Designing an antibody Fv against an archaeal ABC transporter protein

How does an antibody grip a patch where opposite charges, aromatic rings and exposed backbone lie side by side? Covering such a surface displaces water, so buried polar groups need new partners. Our example is an archaeal oligopeptide/dipeptide ABC transporter C-terminal domain-containing protein. Every structure and outcome here is predicted, and none is measured.

Target: MNMLKCVEAGCDYEETLPGHCGRPMHIEGNALWCHMGPSCKMGNPEKPPTRAIPEHHGKPMEIA

Starting Fv: VH: QVQLVQSGAEVKKPGASVKVSCKAFGYTFTDYYMHWVRQAPGQGLEWVGWIFPKDGDTRYAQKFQGRVTMTRDTSISTAYMELSRLRSDDTAVYYCARSEDWVPFSPFAYWGQGTMVTVSS VL: DIQMTQSPSSVSASVGDRVTIACQASQSVYDDLNWYQQRPGKAPQLLIYKASSLQSGVPSRFSGSGSGTDFTLTINSLQPEDFATYYCQQTWKTPRTFGGGTKLEIK

Modelled complex:
């Protein structure tokens, strides 16, 4: 349902948006964020609960 | 205790630009996302974008991309939204709103009083 | 963009009534749904976040329910200060999008 797609012209690659804490992560700015936000054990204000957006063809993917 | 105070009303001609300010009080300005939302007379709410004051990162709704610029001055805890190439359908009240907590998708818990921008031909 | 559809667009009610306002998203927003109240000439105020959580200082007569695509704001025992316009908002994706609003008027 929620997919990331490659941004290269002519590329059809897609993959499932990563999850954390039982739900798909938000894509916000240049990162994926756990939906639990402040309640997520993965992070805090100094180290937010984020992961790098997966890449394809050397570029961050985007929501399909 | 949190308070957002916006600049005064503006009247502009089509093709001009407007820059609205939003001064923050009562919290650490750099720790929270600031959003901008507009409302045309008699209409609903429309999200324009956000800025993260700590590093100045921004995200705009696609319909405003290329016409809006959001900035901030951390030394005076103030966010700005500039909209260029104004047209009559940009007439609206423009609000700044701070997120409830430090994540970008949190609800808008605190709002400025609004700035009326009127674009008249 | 995720479209948010509110119904009804307006409703007339009396003090003491129970009012229900619906919000439907064009795709699942999980529980990333907020409700705001806007009185004439004023900025919006947050009422409900995460579909069903009551913001601090908001009277308990307000409640929210739903998940996925279908959400409801309920006001029990309507008070004079509740006559306002109500908006839902999704924060699952950018751009953040609001419903068209429901104007609650005194009968």
């Amino acid at each position: 349902m929620n997919m990331l797609k490659c941004v290269e012209a002519g590329c059809d690659y897609e993959e499932t948006l990563p999850g954390h804490c039982g739900r798909p992560m938000h894509i916000e700015g240049n990162a994926l964020w756990c939906h639990m936000g402040p309640s997520c054990k993965m992070g805090n204000p100094e180290k937010p609960p984020t992961r790098a957006i997966p890449e394809h063809h050397g570029k961050p993917m985007e929501i399909a | 205790q949190v308070q957002l105070v916006q600049s005064g009303a503006e009247v502009k001609k089509p093709g001009a630009s407007v820059k609205v300010s939003c001064k923050a009080f009562g919290y650490t300005f750099t720790d929270y996302y600031m959003h901008w939302v507009r409302q045309a007379p008699g209409q609903g709410l429309e999200w324009v974008g956000w800025i993260f004051p700590k590093d100045g990162d921004t995200r705009y709704a696609q319909k405003f991309q290329g016409r809006v610029t959001m900035t901030r001055d951390t030394s005076i805890s103030t966010a700005y939204m500039e909209l260029s190439r104004l047209r009559s359908d940009d007439t609206a009240v423009y609000y700044c709103a701070r997120s409830e907590d430090w994540v970008p998708f949190s609800p808008f818990a605190y709002w400025g009083q609004g700035t009326m921008v009127t674009v008249s031909s | 963009d995720i479209q948010m559809t509110q119904s009804p667009s307006s409703v007339s009610a009396s003090v003491g009534d129970r009012v229900t306002i619906a919000c439907q998203a064009s795709q699942s927003v999980y529980d990333d749904l907020n409700w705001y109240q806007q009185r004439p000439g004023k900025a919006p105020q947050l009422l409900i976040y995460k579909a069903s959580s009551l913001q601090s200082g908001v009277p308990s007569r307000f409640s929210g329910s739903g998940s996925g695509t279908d959400f409801t704001l309920t006001i029990n025992s309507l008070q004079p200060e509740d006559f306002a316009t109500y908006y839902c908002q999704q924060t699952w994706k950018t751009p953040r999008t609001f419903g068209g609003g429901t104007k609650l008027e005194i009968k």

Binder residues carry HC or LC, for heavy or light chain, and all others are the target's. Numbering runs sequentially along each chain, following no antibody scheme. Each step modifies the reference, the best design so far, and is judged against it.

1. Q: LC Trp92, in CDR-L3, lies against Leu17, Pro24, Met25 and His26. Does LC Trp92→Phe compromise binding? A: Yes, predicted binding is compromised. Phenylalanine gives up Pro24 and Met25 but gains a backbone hydrogen bond with Ile27. Contacts also shift elsewhere, leaving no clear cause.

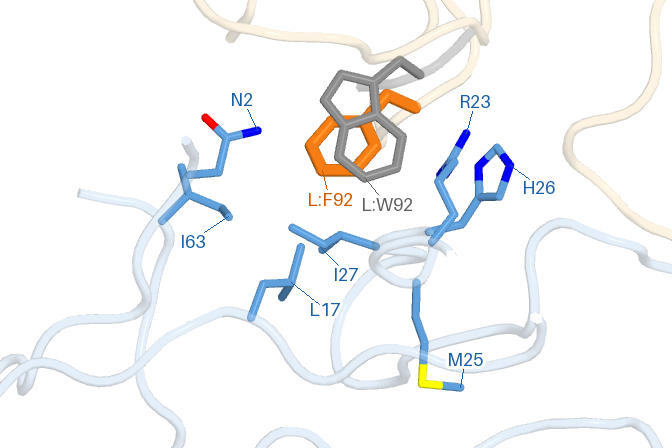
LC Trp92→Phe, with the old side chain gray, the new one orange, and target residues including Leu17, His26 and Ile27 blue. Here and below, any dashes link polar atoms that lie close in one sampled model; the text counts only contacts that most of the models share.

2. Q: LC Tyr30, in CDR-L1, hydrogen-bonds to Asn2 and covers Arg23 and Pro24. Is LC Tyr30→Asp positive, negative or null for affinity? A: Negative, the prediction says. Aspartate pairs with Arg23 and bonds to His35, while LC Asp32 loses its own salt bridge to Arg23. The ring's packing seems to be sacrificed merely to relocate a charge pair.

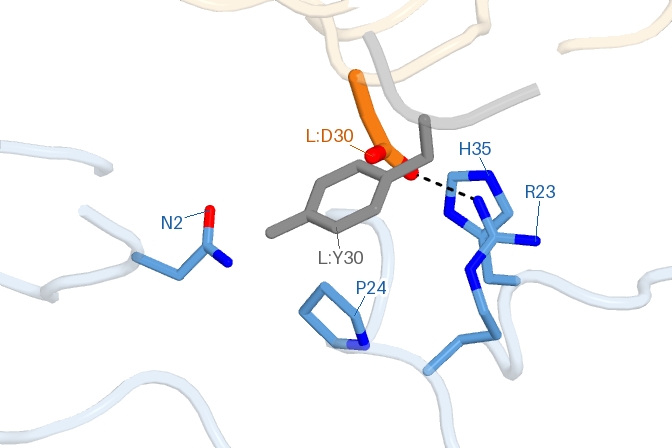
LC Tyr30→Asp with target Asn2, Arg23, Pro24 and His35.

3. Q: HC Arg59, in CDR-H2, bonds to the Gly29 backbone, and LC Lys93, in CDR-L3, grazes Asn2 and Ile63. Would HC Arg59→Ile with LC Lys93→Ile give us a better binder? A: Yes, a better one as modelled, and it becomes the reference. HC Ile59 rests on Gly29, LC Ile93 brushes Ile27, and HC Trp50 gains a hydrogen bond to Glu28. Compact hydrophobic groups may settle here more easily than long cations, though neither mutation is tested alone.

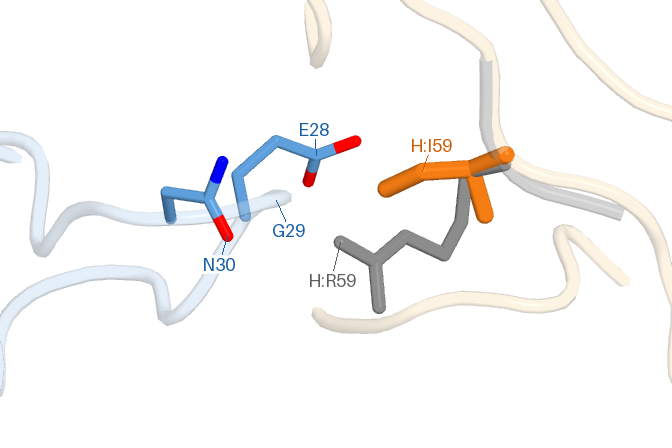
HC Arg59→Ile with target Glu28, Gly29 and Asn30.

4. Q: In CDR-H3, HC Asp101 touches Pro38, and HC Phe105 spans His26, Trp33, His35 and Gly37. LC Thr91 and LC Ile93 skim His26 and Ile27 respectively. Does the Fv bind better with HC Asp101→Val, HC Phe105→Asn, LC Thr91→Ile and LC Ile93→Met? A: No, it is predicted to bind worse. LC Met93 reaches Ile27 and Ile63, but HC Asn105 keeps only His26, now hydrogen-bonded. Losing the broad aromatic contact is one plausible cause.

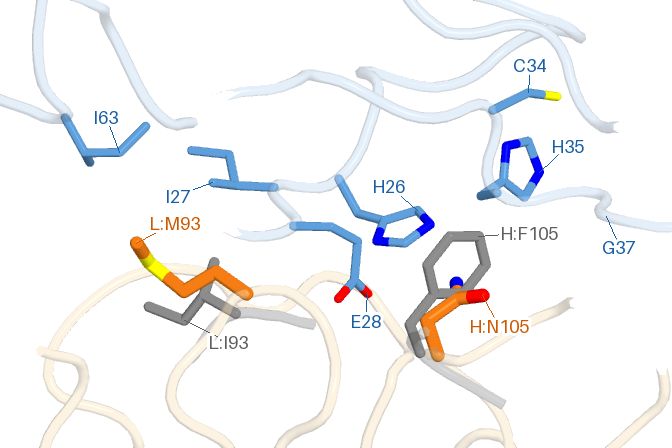
HC Phe105→Asn and LC Ile93→Met with target His26, Ile27, His35 and Ile63.

5. Q: HC Val103 sits on Trp33, Gly37 and Pro38, LC Thr94 grazes Glu28, and HC Asp101 and HC Phe105 pack as before. Do HC Asp101→Val, HC Val103→Thr, HC Phe105→Asn and LC Thr94→Leu compromise binding? A: Yes, computed binding suffers greatly. HC Thr103 retains only Gly37, and HC Asn105 only His26. LC Leu94 meets Glu28, which loses its bond to HC Trp50. Stripping nonpolar contact from Trp33 and Pro38 probably contributes.

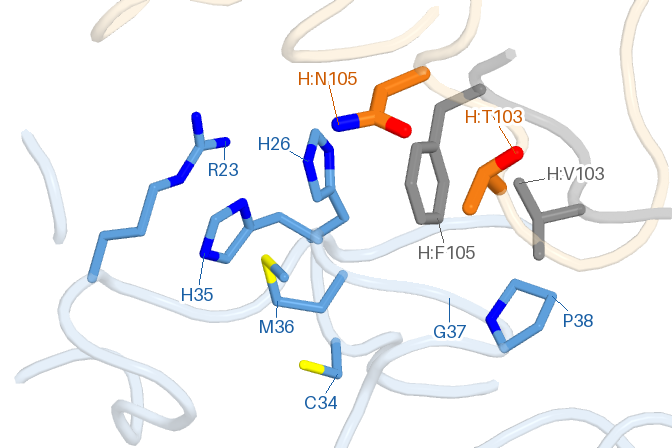
HC Phe105→Asn and HC Val103→Thr with target His26, His35, Gly37 and Pro38.

6. Q: LC Asp31, in CDR-L1, forms a salt bridge with Arg23. How would you rate LC Asp31→Asn for affinity? A: Null, by prediction, so the reference stands. Asparagine hydrogen-bonds to Arg23, which may suffice while LC Asp32 still supplies a countercharge.

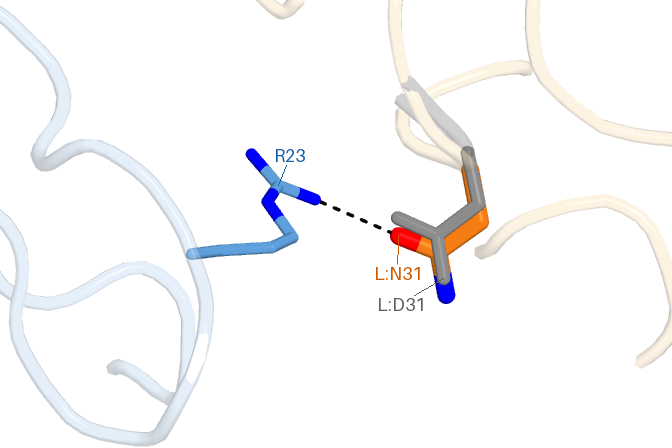
LC Asp31→Asn with target Arg23.

7. Q: HC Tyr33, in CDR-H1, just reaches the target's Trp33, as LC Thr94 does Glu28. Would ordering HC Tyr33→Asp with LC Thr94→His get us a better binder? A: No, a far worse one is expected. HC Asp33 finds no lasting partner, and LC His94 bonds to Glu28 while HC Trp50 lets go of it. That exchange could be costly, as could a new acid near the interface; we cannot separate them.

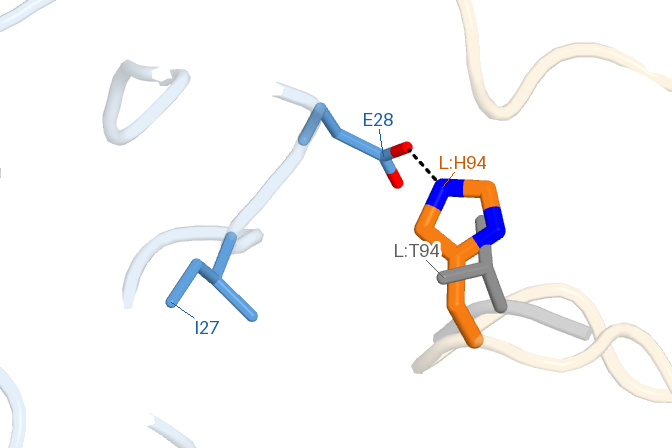
LC Thr94→His with target Ile27 and Glu28.

8. Q: LC Tyr30 engages Asn2, Arg23 and Pro24, while LC Trp92 covers Leu17 and Pro24 through His26. Is binding better with LC Tyr30→Trp and LC Trp92→Thr? A: No, modelled binding is worse. LC Trp30 keeps the same neighbours without the hydrogen bond, and LC Thr92 retains just the backbone bond to His26. The missing ring at LC 92 is the likelier culprit.

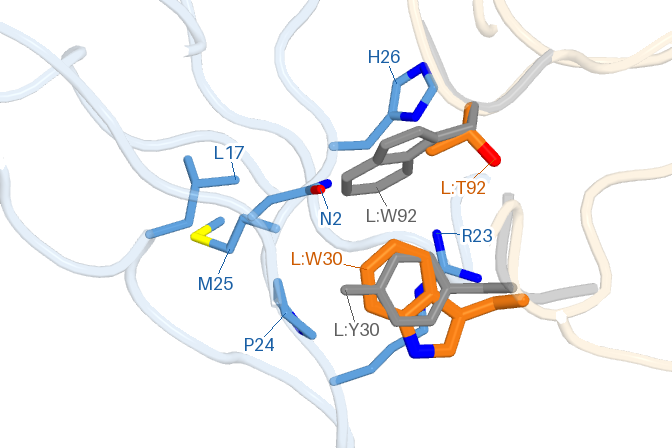
LC Trp92→Thr and LC Tyr30→Trp with target Asn2, Leu17, Pro24 and His26.

9. Q: LC Trp92 still lies against Leu17, Pro24, Met25 and His26. Does LC Trp92→Phe compromise binding in the present reference? A: It doesn't; it strengthens predicted binding and is carried forward. Phenylalanine touches Leu17, His26 and Ile63 and pairs backbones with Ile27, while LC Gln27 gains a bond to Asn2. Only the isoleucines at HC 59 and LC 93 distinguish this from step 1, so context matters, perhaps through the immediate neighbour.

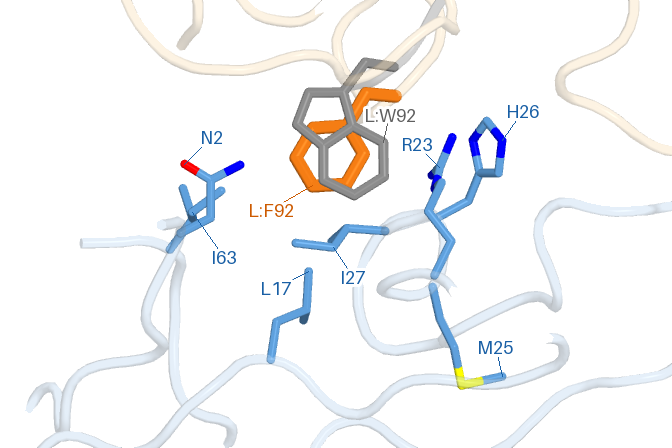
LC Trp92→Phe with target Leu17, His26, Ile27 and Ile63.

10. Q: HC Val103 contacts Trp33, Gly37 and Pro38, and LC Phe92 contacts Leu17, His26 and Ile63. Is HC Val103→Tyr with LC Phe92→His positive, negative or null? A: Strongly negative for computed affinity. Tyrosine keeps valine's partners, but histidine abandons Leu17 and Ile63. A polar ring probably suits those aliphatic residues poorly, although tyrosine's bulk may also hurt.

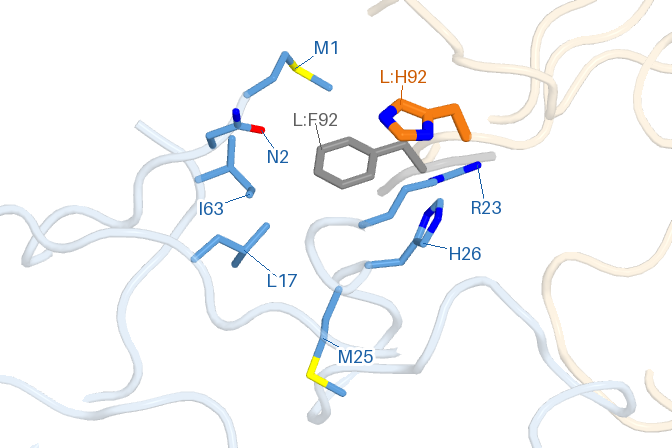
LC Phe92→His with target Leu17, His26 and Ile63.

11. Q: HC Trp102, in CDR-H3, spreads over Trp33, Pro38, Asn44, Pro45, Pro48 and Pro49. HC Tyr33 now leans on the target's Trp33, HC Thr58 has no steady partner, and LC Tyr30 holds Asn2, Arg23 and Pro24. Would HC Tyr33→His, HC Thr58→Ser, HC Trp102→Glu and LC Tyr30→Trp give a better binder? A: Yes, a better one by prediction, and all four enter the reference. HC Glu102 only skims Pro38, and HC His33 only skims Trp33. LC Trp30 preserves tyrosine's interactions, while LC Phe92 adds Asn2 and Pro24. The contacts do not readily explain the gain, but the extensive packing of HC Trp102 appears dispensable here.

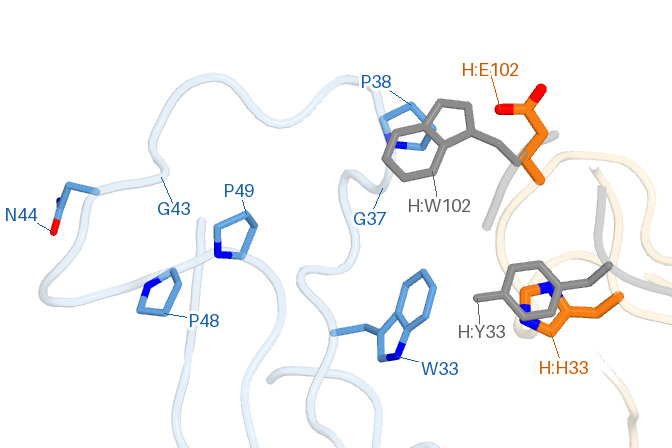
HC Trp102→Glu and HC Tyr33→His with target Trp33, Pro38, Asn44, Pro48 and Pro49.

12. Q: HC Ile59 rests on Gly29, and LC Ser28, in CDR-L1, makes a backbone hydrogen bond to Asn2. Does the Fv bind better with HC Ile59→Asn and LC Ser28→Asn? A: No, worse, as modelled. The backbone bond survives, but HC Asn59 hardly reaches Gly29 and Asn30, suggesting that lost packing is the cost.

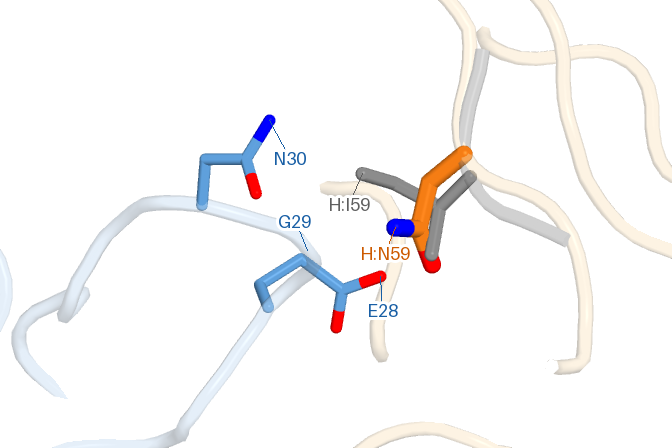
HC Ile59→Asn with target Glu28, Gly29 and Asn30.

13. Q: LC Trp30 bonds to Asn2 and covers Arg23 and Pro24, while HC Ile59 touches Gly29. Do HC Ile59→Arg and LC Trp30→Phe compromise binding? A: Yes, severely, in the prediction. Arginine bonds to Gly29 and Asn30, and phenylalanine keeps the packing, but Asn2 loses its bonds to LC 27, 28 and 30. A ring without a hydrogen-bond donor may loosen CDR-L1, and the returning arginine may share the blame.

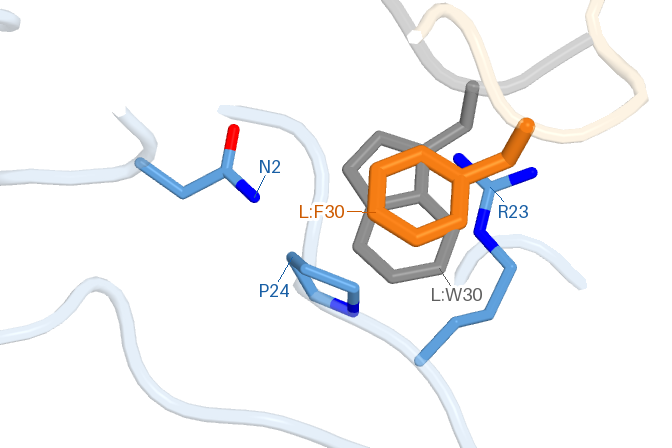
LC Trp30→Phe with target Asn2, Arg23 and Pro24.

14. Q: HC Pro104, in CDR-H3, nestles against Glu28 and Trp33. How would you rate HC Pro104→Phe? A: Negative for predicted affinity. Phenylalanine keeps both partners, but HC Val103 loses Trp33. Proline's rigidity probably helps position its neighbour.

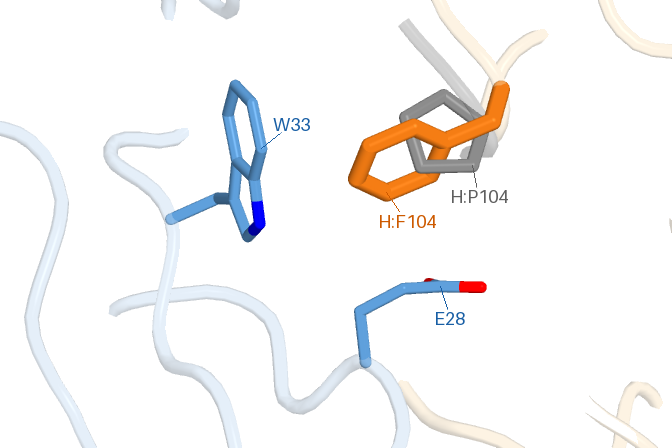
HC Pro104→Phe with target Glu28 and Trp33.

15. Q: LC Thr94 now touches Glu28 and bonds to the backbones of Ile27 and Gly29. Would ordering LC Thr94→Gln get us a better binder? A: No, a worse one is expected. Glutamine keeps those bonds and packs more widely, yet LC Phe92 loses its backbone bond with Ile27. The longer side chain may disturb the fit of CDR-L3 along the target strand.

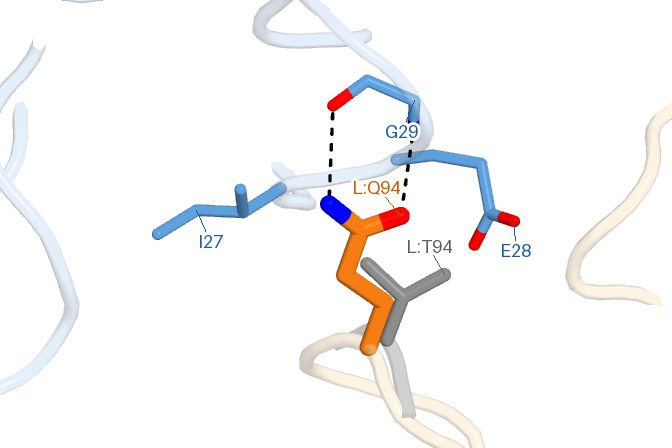
LC Thr94→Gln with target Ile27, Glu28 and Gly29.

16. Q: LC Asp32, in CDR-L1, pairs with Arg23 and touches His26. Does the Fv bind better with LC Asp32→Tyr? A: No, computed binding is about the same, and aspartate stays. Tyrosine packs against and hydrogen-bonds to both residues, perhaps offsetting the lost salt bridge and reduced packing by HC Val103 and LC Trp30.

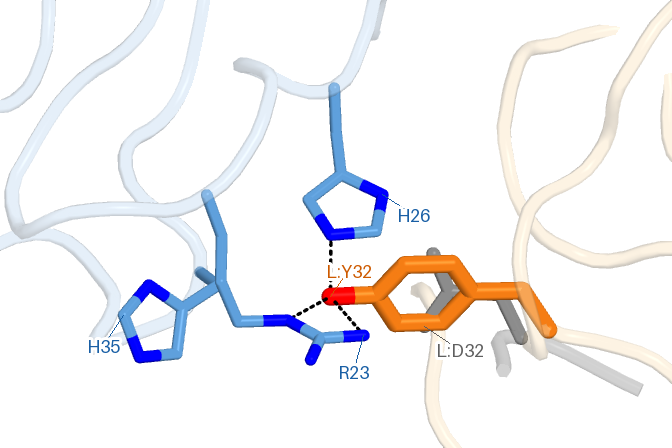
LC Asp32→Tyr with target Arg23, His26 and His35.

The best design comes from step 11, includes the mutations of steps 3 and 9, and is predicted to bind far better than the start.

Final Fv: VH: QVQLVQSGAEVKKPGASVKVSCKAFGYTFTDYHMHWVRQAPGQGLEWVGWIFPKDGDSIYAQKFQGRVTMTRDTSISTAYMELSRLRSDDTAVYYCARSEDEVPFSPFAYWGQGTMVTVSS VL: DIQMTQSPSSVSASVGDRVTIACQASQSVWDDLNWYQQRPGKAPQLLIYKASSLQSGVPSRFSGSGSGTDFTLTINSLQPEDFATYYCQQTFITPRTFGGGTKLEIK

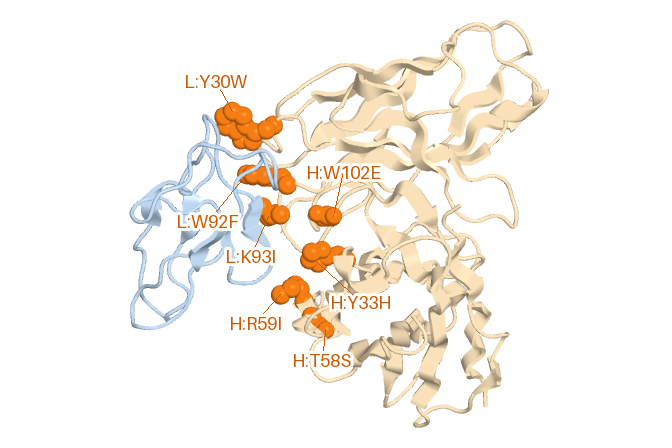
The final complex, with the target pale blue, the binder pale orange, and side chains that differ from the start as orange spheres.

What does this target want? The predictions favor CDR-L3 backbone bonding along His26 to Gly29, with a nonpolar ring at LC 92 and a small threonine at LC 94. Phenylalanine is the preferred ring once LC 93 and HC 59 are isoleucine. At LC 30 they favor an aromatic that can also hydrogen-bond to Asn2. Arg23 takes polar partners at LC 31 and 32, where either acid can be replaced singly, and Glu28 is met by HC Trp50 and LC Arg96.

Around the target's Trp33, the predictions favor keeping nonpolar HC Val103, HC Pro104 and HC Phe105, whereas HC 102 need not be aromatic. They discourage aspartate at LC 30 and extra bulk at LC 94 or HC 104. Polar replacements at LC 92 or HC 59, 103 and 105 also look best avoided, though that evidence comes only from combined mutations.